# Mutating a minibinder against antitoxin PezA

Our target is the antitoxin PezA from Eubacteriales: MKERLKKLRKTLDLTQQEFADKLKVPRNTIGGYEVGKSNPSDAAVNNICNIFNVNEEWLRTGNGEMFIELTRDEQIEHFVGDALKSEDDSFKKKFISMLAALDESDWEVLQKMVELLQQNKKD

We start from this minibinder: SIRGEIARLQRELAALEAEDTALTWVYLGQIESGKASKAEIKAVEDQLDVIDRKEIAIEKRIEELEAQL

Every structure and every shift in binding here comes from computation, not from measurement.

## Threonine 21 to tryptophan

We begin on the binder's first helix, changing threonine 21, which only grazes the target's Val35, to tryptophan. Compared with the starting design, the prediction comes back equivalent. The tryptophan does rest against Val35, and the binder's Glu45 gains a hydrogen bond to the backbone of the target's Arg27, but apparently neither adds much. We keep threonine.

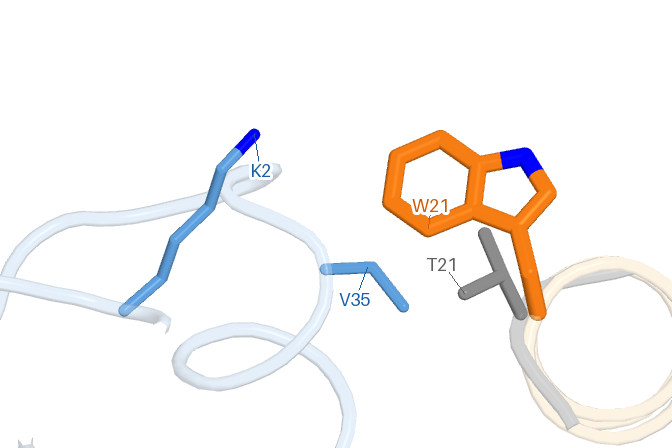
Threonine 21 to tryptophan, with the old side chain in gray, the new one in orange, and the target's Lys2 and Val35 in blue. In every panel, a dashed line is a polar contact in that particular model; the discussion ignores those that don't recur across predictions.

## Leucine 28 to isoleucine

Further along, we change leucine 28, which lies against the target's Asn28, Gly31 and Gly32, to isoleucine. The binder's predicted hold stays about as it was. Isoleucine leans on the target's Lys37 instead, so a similar hydrophobic side chain seems able to trade one contact patch for another. Leucine stays.

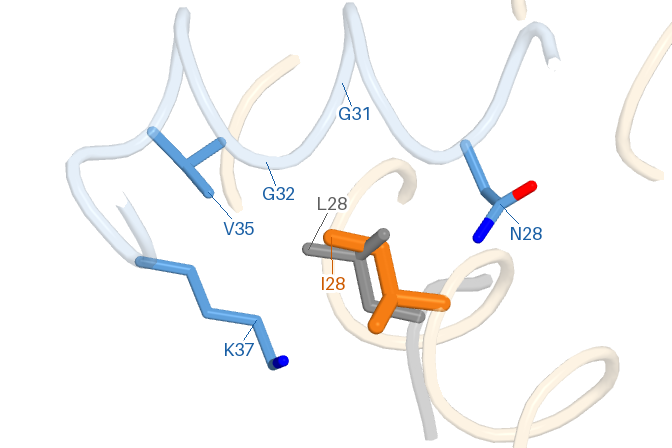
Leucine 28 to isoleucine, with the target's Asn28, Gly31, Gly32, Val35 and Lys37.

## Glutamate 55 to aspartate

On the second helix, we shorten glutamate 55 to aspartate. The glutamate forms salt bridges with the target's Lys6 and Lys10 and also nestles against Lys10. Honestly, in the model this looks like a wash. Aspartate loses Lys6 but preserves both interactions with Lys10, which may be enough. We stay with glutamate.

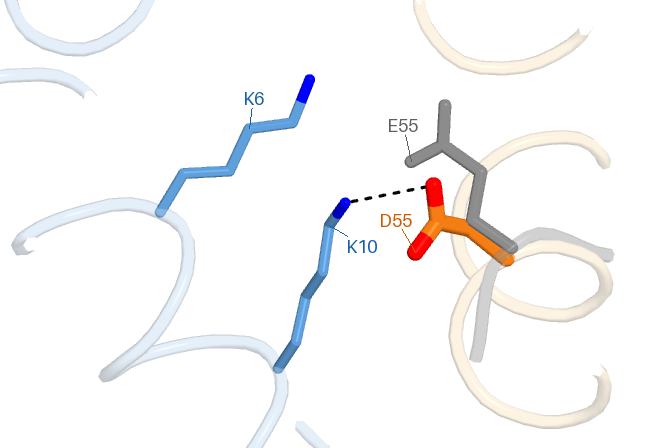
Glutamate 55 to aspartate, beside the target's Lys6 and Lys10.

## Glutamate 55 to lysine

Now we change that same glutamate 55, paired with those two target lysines, to lysine. This probably leaves the binder binding less tightly, according to the prediction. Both bridges give way to a positive charge near the target's Arg9 and Lys10, and the binder's Asp20, Tyr27 and Ile56 each lose a contact. Since aspartate is tolerated, charge likely matters more than length here. We discard the mutation.

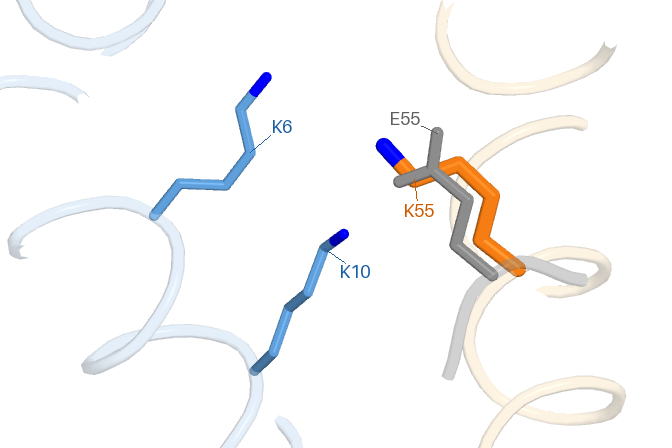
Glutamate 55 to lysine, beside the target's Lys6 and Lys10.

## Glutamate 45 to tryptophan

Next we change glutamate 45, which rests against the target's Arg27, to tryptophan. The computed consequence for complex formation is a loss. Tryptophan still touches Arg27, so the contacts alone don't explain it. Perhaps a negative charge near that arginine helps even without a salt bridge. Glutamate stays.

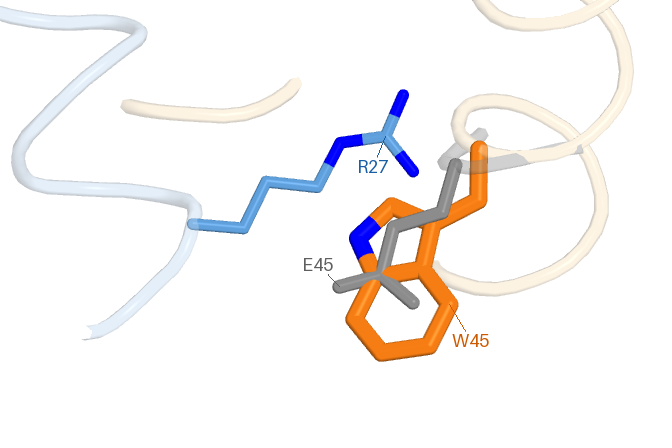
Glutamate 45 to tryptophan, next to the target's Arg27.

## Isoleucine 31 to valine

Back on the first helix, we trim isoleucine 31, which touches the target's Asn28, to valine. Against the best design so far, still our starting sequence, the prediction is level. Valine reaches Asn28 too, suggesting the extra carbon contributes little. We keep isoleucine.

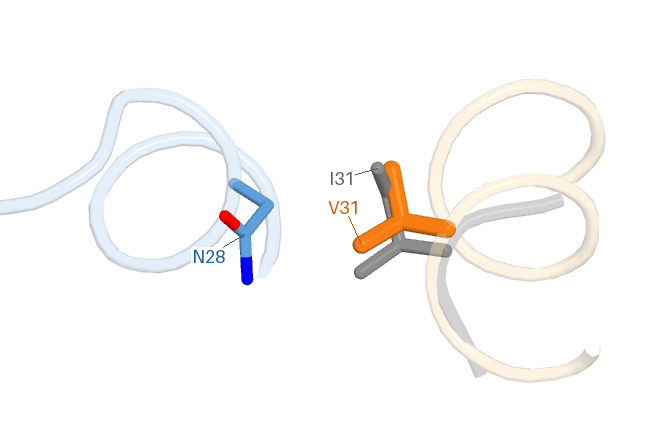
Isoleucine 31 to valine, next to the target's Asn28.

## Tyrosine 27 to histidine

One helical turn away, we change tyrosine 27, which lies against the target's Arg27 and Asn28, to histidine. The predicted hold on the target becomes tighter. Histidine touches the same two residues, so the contacts offer no clear explanation, though a smaller polar ring may sit more comfortably against these polar side chains. We carry His27 forward in the new best design so far.

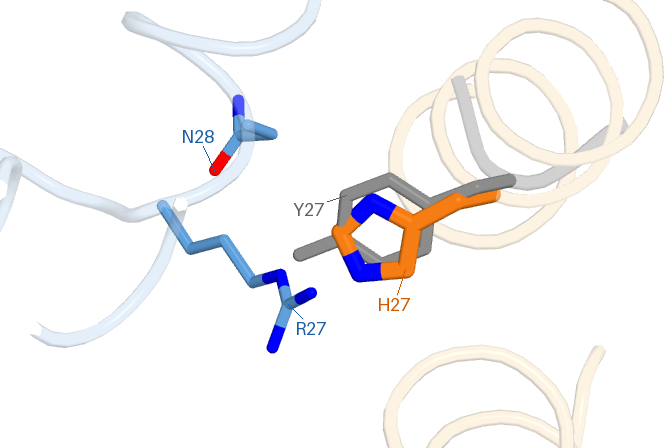
Tyrosine 27 to histidine, with the target's Arg27 and Asn28.

## Aspartate 20 to alanine

With His27 in place, we change aspartate 20, which forms a salt bridge with the target's Lys6, to alanine. Honestly, the modelled mutant looks like an improvement. Alanine hardly reaches Lys6. On the binder's other helix, Asp49 gains contact with the target's Thr15, while Glu55 stops nestling against Lys10.

Why would giving up a salt bridge help? The contacts don't settle it. Burying a charge costs favorable interactions with water, and this bridge may not repay that cost. Alanine also favors a helix more than aspartate does. Ala20 joins His27 in the best design so far.

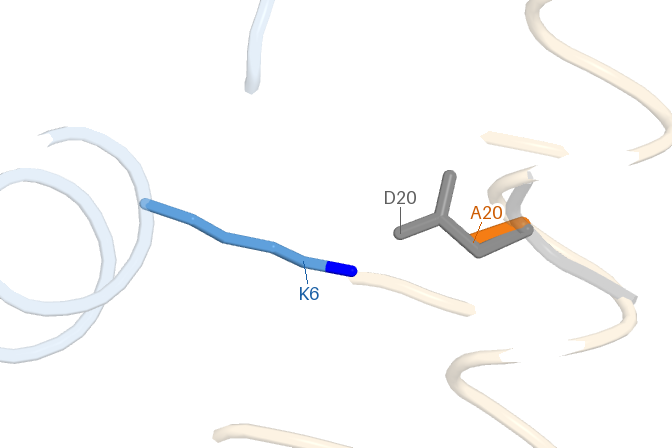
Aspartate 20 to alanine, beside the target's Lys6.

## Threonine 24 to asparagine

In this round we change threonine 24, which sits against the target's Gly31 and Val35, to asparagine. The binder is now expected to bind less tightly. Asparagine keeps Val35 and hydrogen-bonds to the target's Gln16, but loses Gly31. Nearby, the binder's Leu28 picks up the target's Lys37, while His27 loses the target's Arg27. Threonine's close fit may be worth more than the new hydrogen bond, and we keep it.

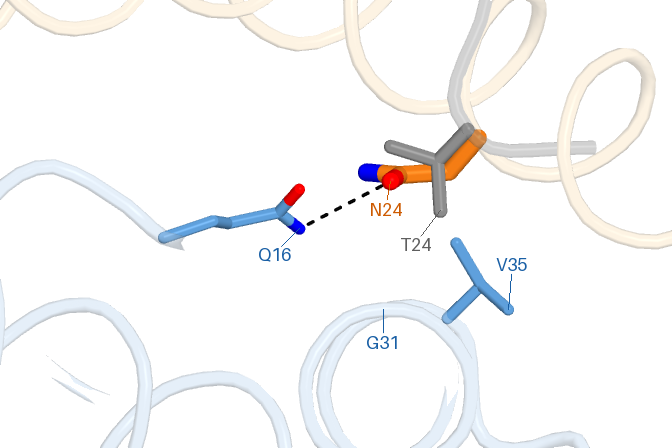
Threonine 24 to asparagine, with the target's Gln16, Gly31 and Val35.

## Isoleucine 56 to aspartate

On the second helix, we change isoleucine 56, now touching the target's Lys10 and Asp13, to aspartate. For complex formation, the prediction is a loss. The aspartate bridges to Lys10, and the binder's Asp52 gains bonds to that lysine too. But the new charge sits close to the negative Asp13, and the binder's Glu17, His27 and Asp49 each lose a contact. A neutral side chain likely suits a spot flanked by opposite charges, so isoleucine stays.

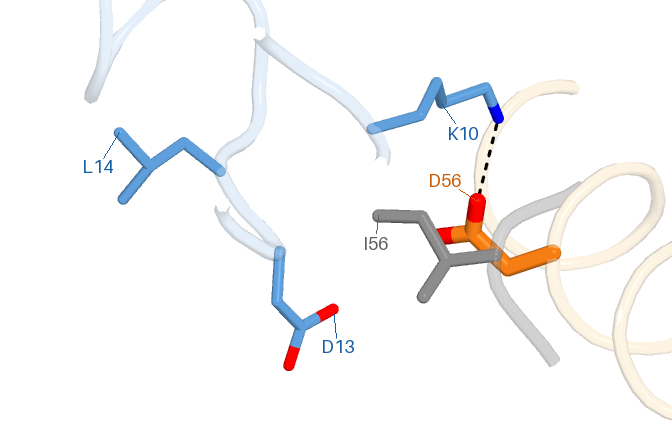
Isoleucine 56 to aspartate, with the target's Lys10, Asp13 and Leu14.

## Aspartate 49 to serine

Next comes aspartate 49 to serine. The aspartate touches the target's Thr15 and forms a salt bridge with its Arg27. Compared with the best design so far, the computed result is about equal. Serine only brushes those two residues, which suggests that this bridge adds little overall. We retain aspartate.

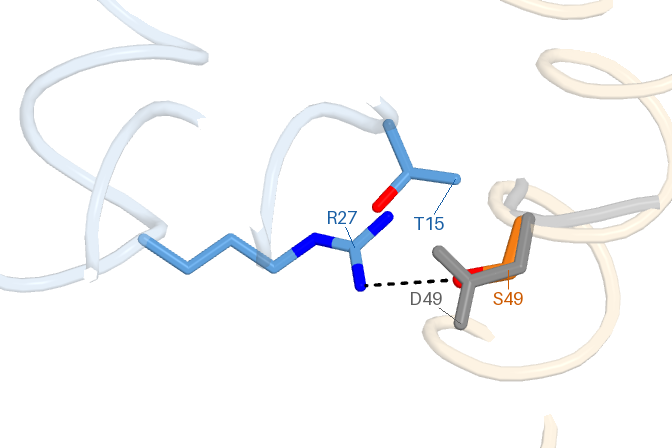
Aspartate 49 to serine, with the target's Thr15 and Arg27.

## Glutamate 59 to tyrosine

We now change glutamate 59, which both lies along the target's Lys10 and pairs with its charge, to tyrosine. The modelled hold loosens. Tyrosine preserves the packing but cannot form the salt bridge. The binder's Glu55 regains packing with Lys10 while losing its bridge to Lys6, and Asp49 loses the target's Thr15. Weaker charge pairing with the lysines is a plausible cause. We keep glutamate.

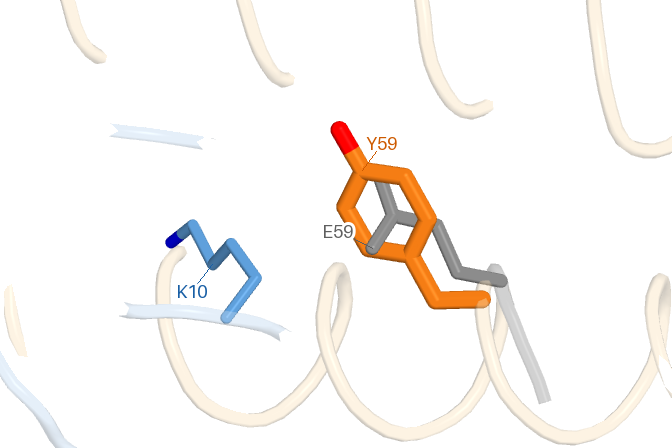
Glutamate 59 to tyrosine, beside the target's Lys10.

## Isoleucine 31 to valine, with His27 and Ala20

We return to isoleucine 31, still touching the target's Asn28, and change it to valine in the updated binder. Honestly, the prediction shows no real difference. Valine holds the contact, and the binder's Glu55 settles against the target's Lys10 again. Either branched side chain seems adequate, and we keep isoleucine.

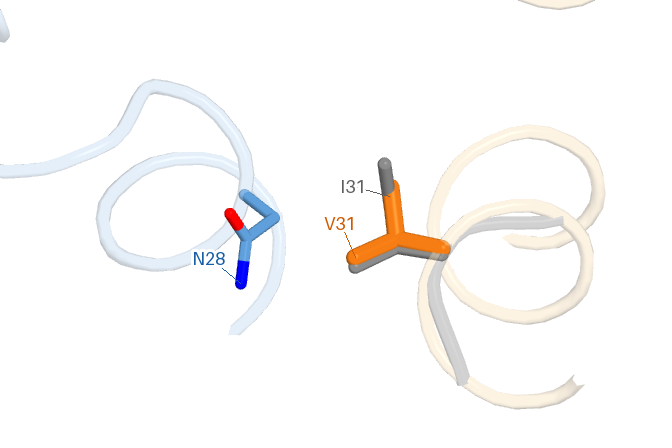
Isoleucine 31 to valine in the updated binder, next to the target's Asn28.

## Serine 33 to threonine

Here we change serine 33, a first-helix residue with no lasting contact with the target, to threonine. By prediction, the binder probably binds just as tightly. Threonine makes no lasting contact either, presumably leaving the interface undisturbed. Serine stays.

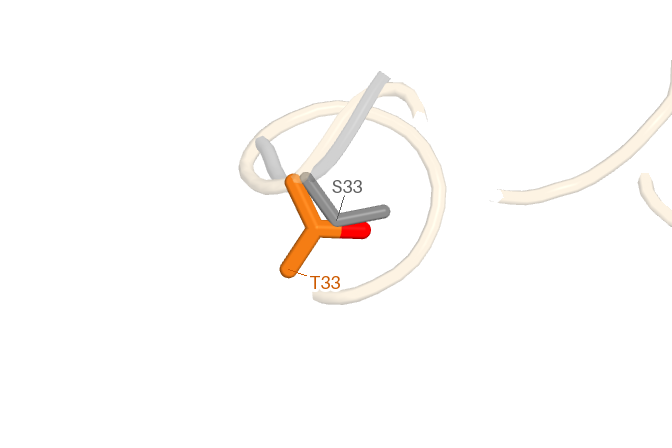
Serine 33 to threonine, with no target residue near enough to draw.

## Leucine 28 to arginine

We revisit leucine 28, now resting on the target's Asn28 and Gly32, and change it to arginine. The computed effect on complex formation is a large loss. Arginine hydrogen-bonds to the target's Asn28, including its backbone, and touches Gly32 and Lys37. However, the binder's Glu32 loses its salt bridge with Lys37, and His27 loses the target's Arg27. Isoleucine touches Lys37 without a penalty, so the likely trouble is bringing a long, positive side chain beside that lysine. We keep leucine.

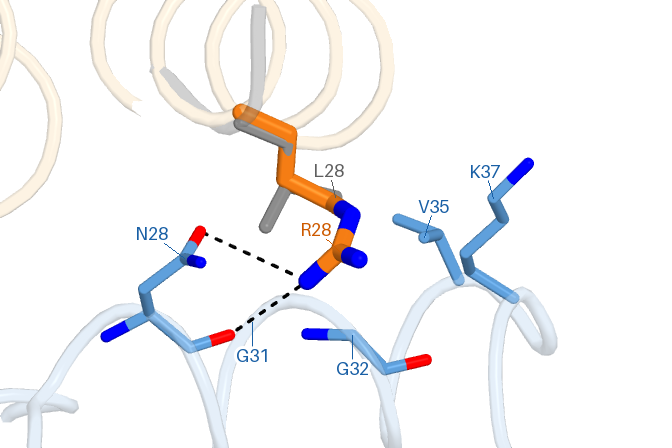
Leucine 28 to arginine, with the target's Asn28, Gly31, Gly32, Val35 and Lys37.

## Aspartate 52 to lysine

On the second helix, we change aspartate 52 to lysine. The aspartate bridges to the target's Arg9, touches Thr15 and hydrogen-bonds to the backbone of Gln16. Against the best design so far, the prediction is far worse. The model cannot place this binder on the target reliably, so we have no new contacts to read. Lysine would presumably repel Arg9 and could not accept a backbone hydrogen bond. Aspartate stays.

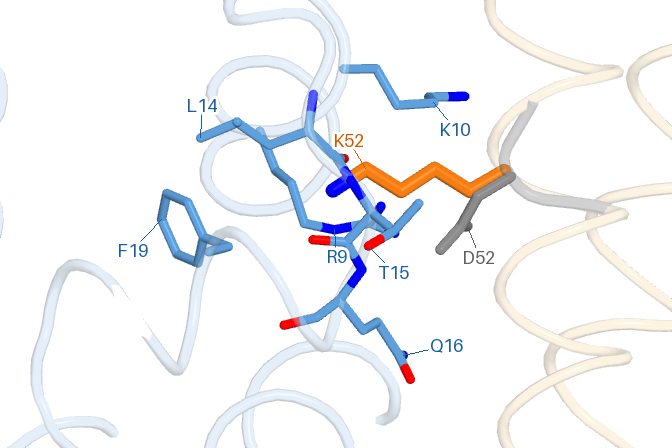
Aspartate 52 to lysine, overlaid on the earlier design's pose, with target residues including Arg9, Thr15 and Gln16.

## What this target wants

The best design overall carries two mutations, tyrosine 27 to histidine and aspartate 20 to alanine. It is predicted to bind far better than the start, with a confidently modelled interface.

Here is its sequence: SIRGEIARLQRELAALEAEATALTWVHLGQIESGKASKAEIKAVEDQLDVIDRKEIAIEKRIEELEAQL

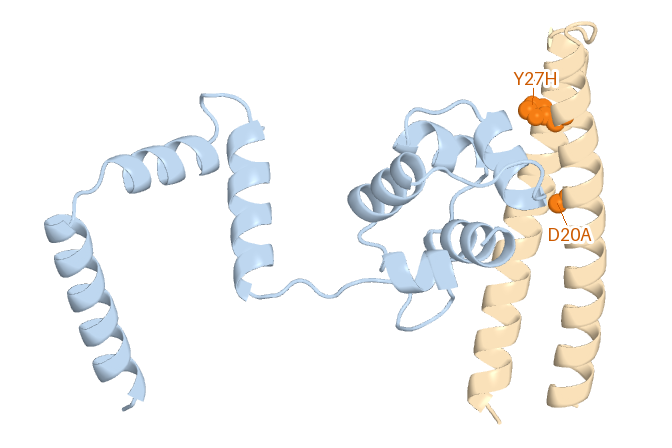
The whole final complex, with the target in pale blue, the binder in pale orange and the mutated side chains as orange spheres.

So what do the predictions favor? On the binder's second helix, they favor negative charges facing the target's basic residues: Asp52 at Arg9 and the Gln16 backbone, an acid at position 55 near Lys10, and Glu59 at that same lysine. They also prefer glutamate to tryptophan at 45, and neutral isoleucine to aspartate at 56.

On the first helix, they favor modestly sized, largely uncharged side chains: alanine at 20, threonine at 24, histidine at 27, leucine or isoleucine at 28, and isoleucine or valine at 31. The binder's Glu17, Trp25, Glu32 and Lys60 also contact the target, but their importance is untested.

The predictions argue against positive charge at binder positions 28, 52 and 55, and against trading a good fit for an extra polar bond. And they suggest judging each salt bridge separately, because those at binder positions 20 and 49 appear dispensable, while the acids facing the target's Arg9 and Lys10 look worth preserving.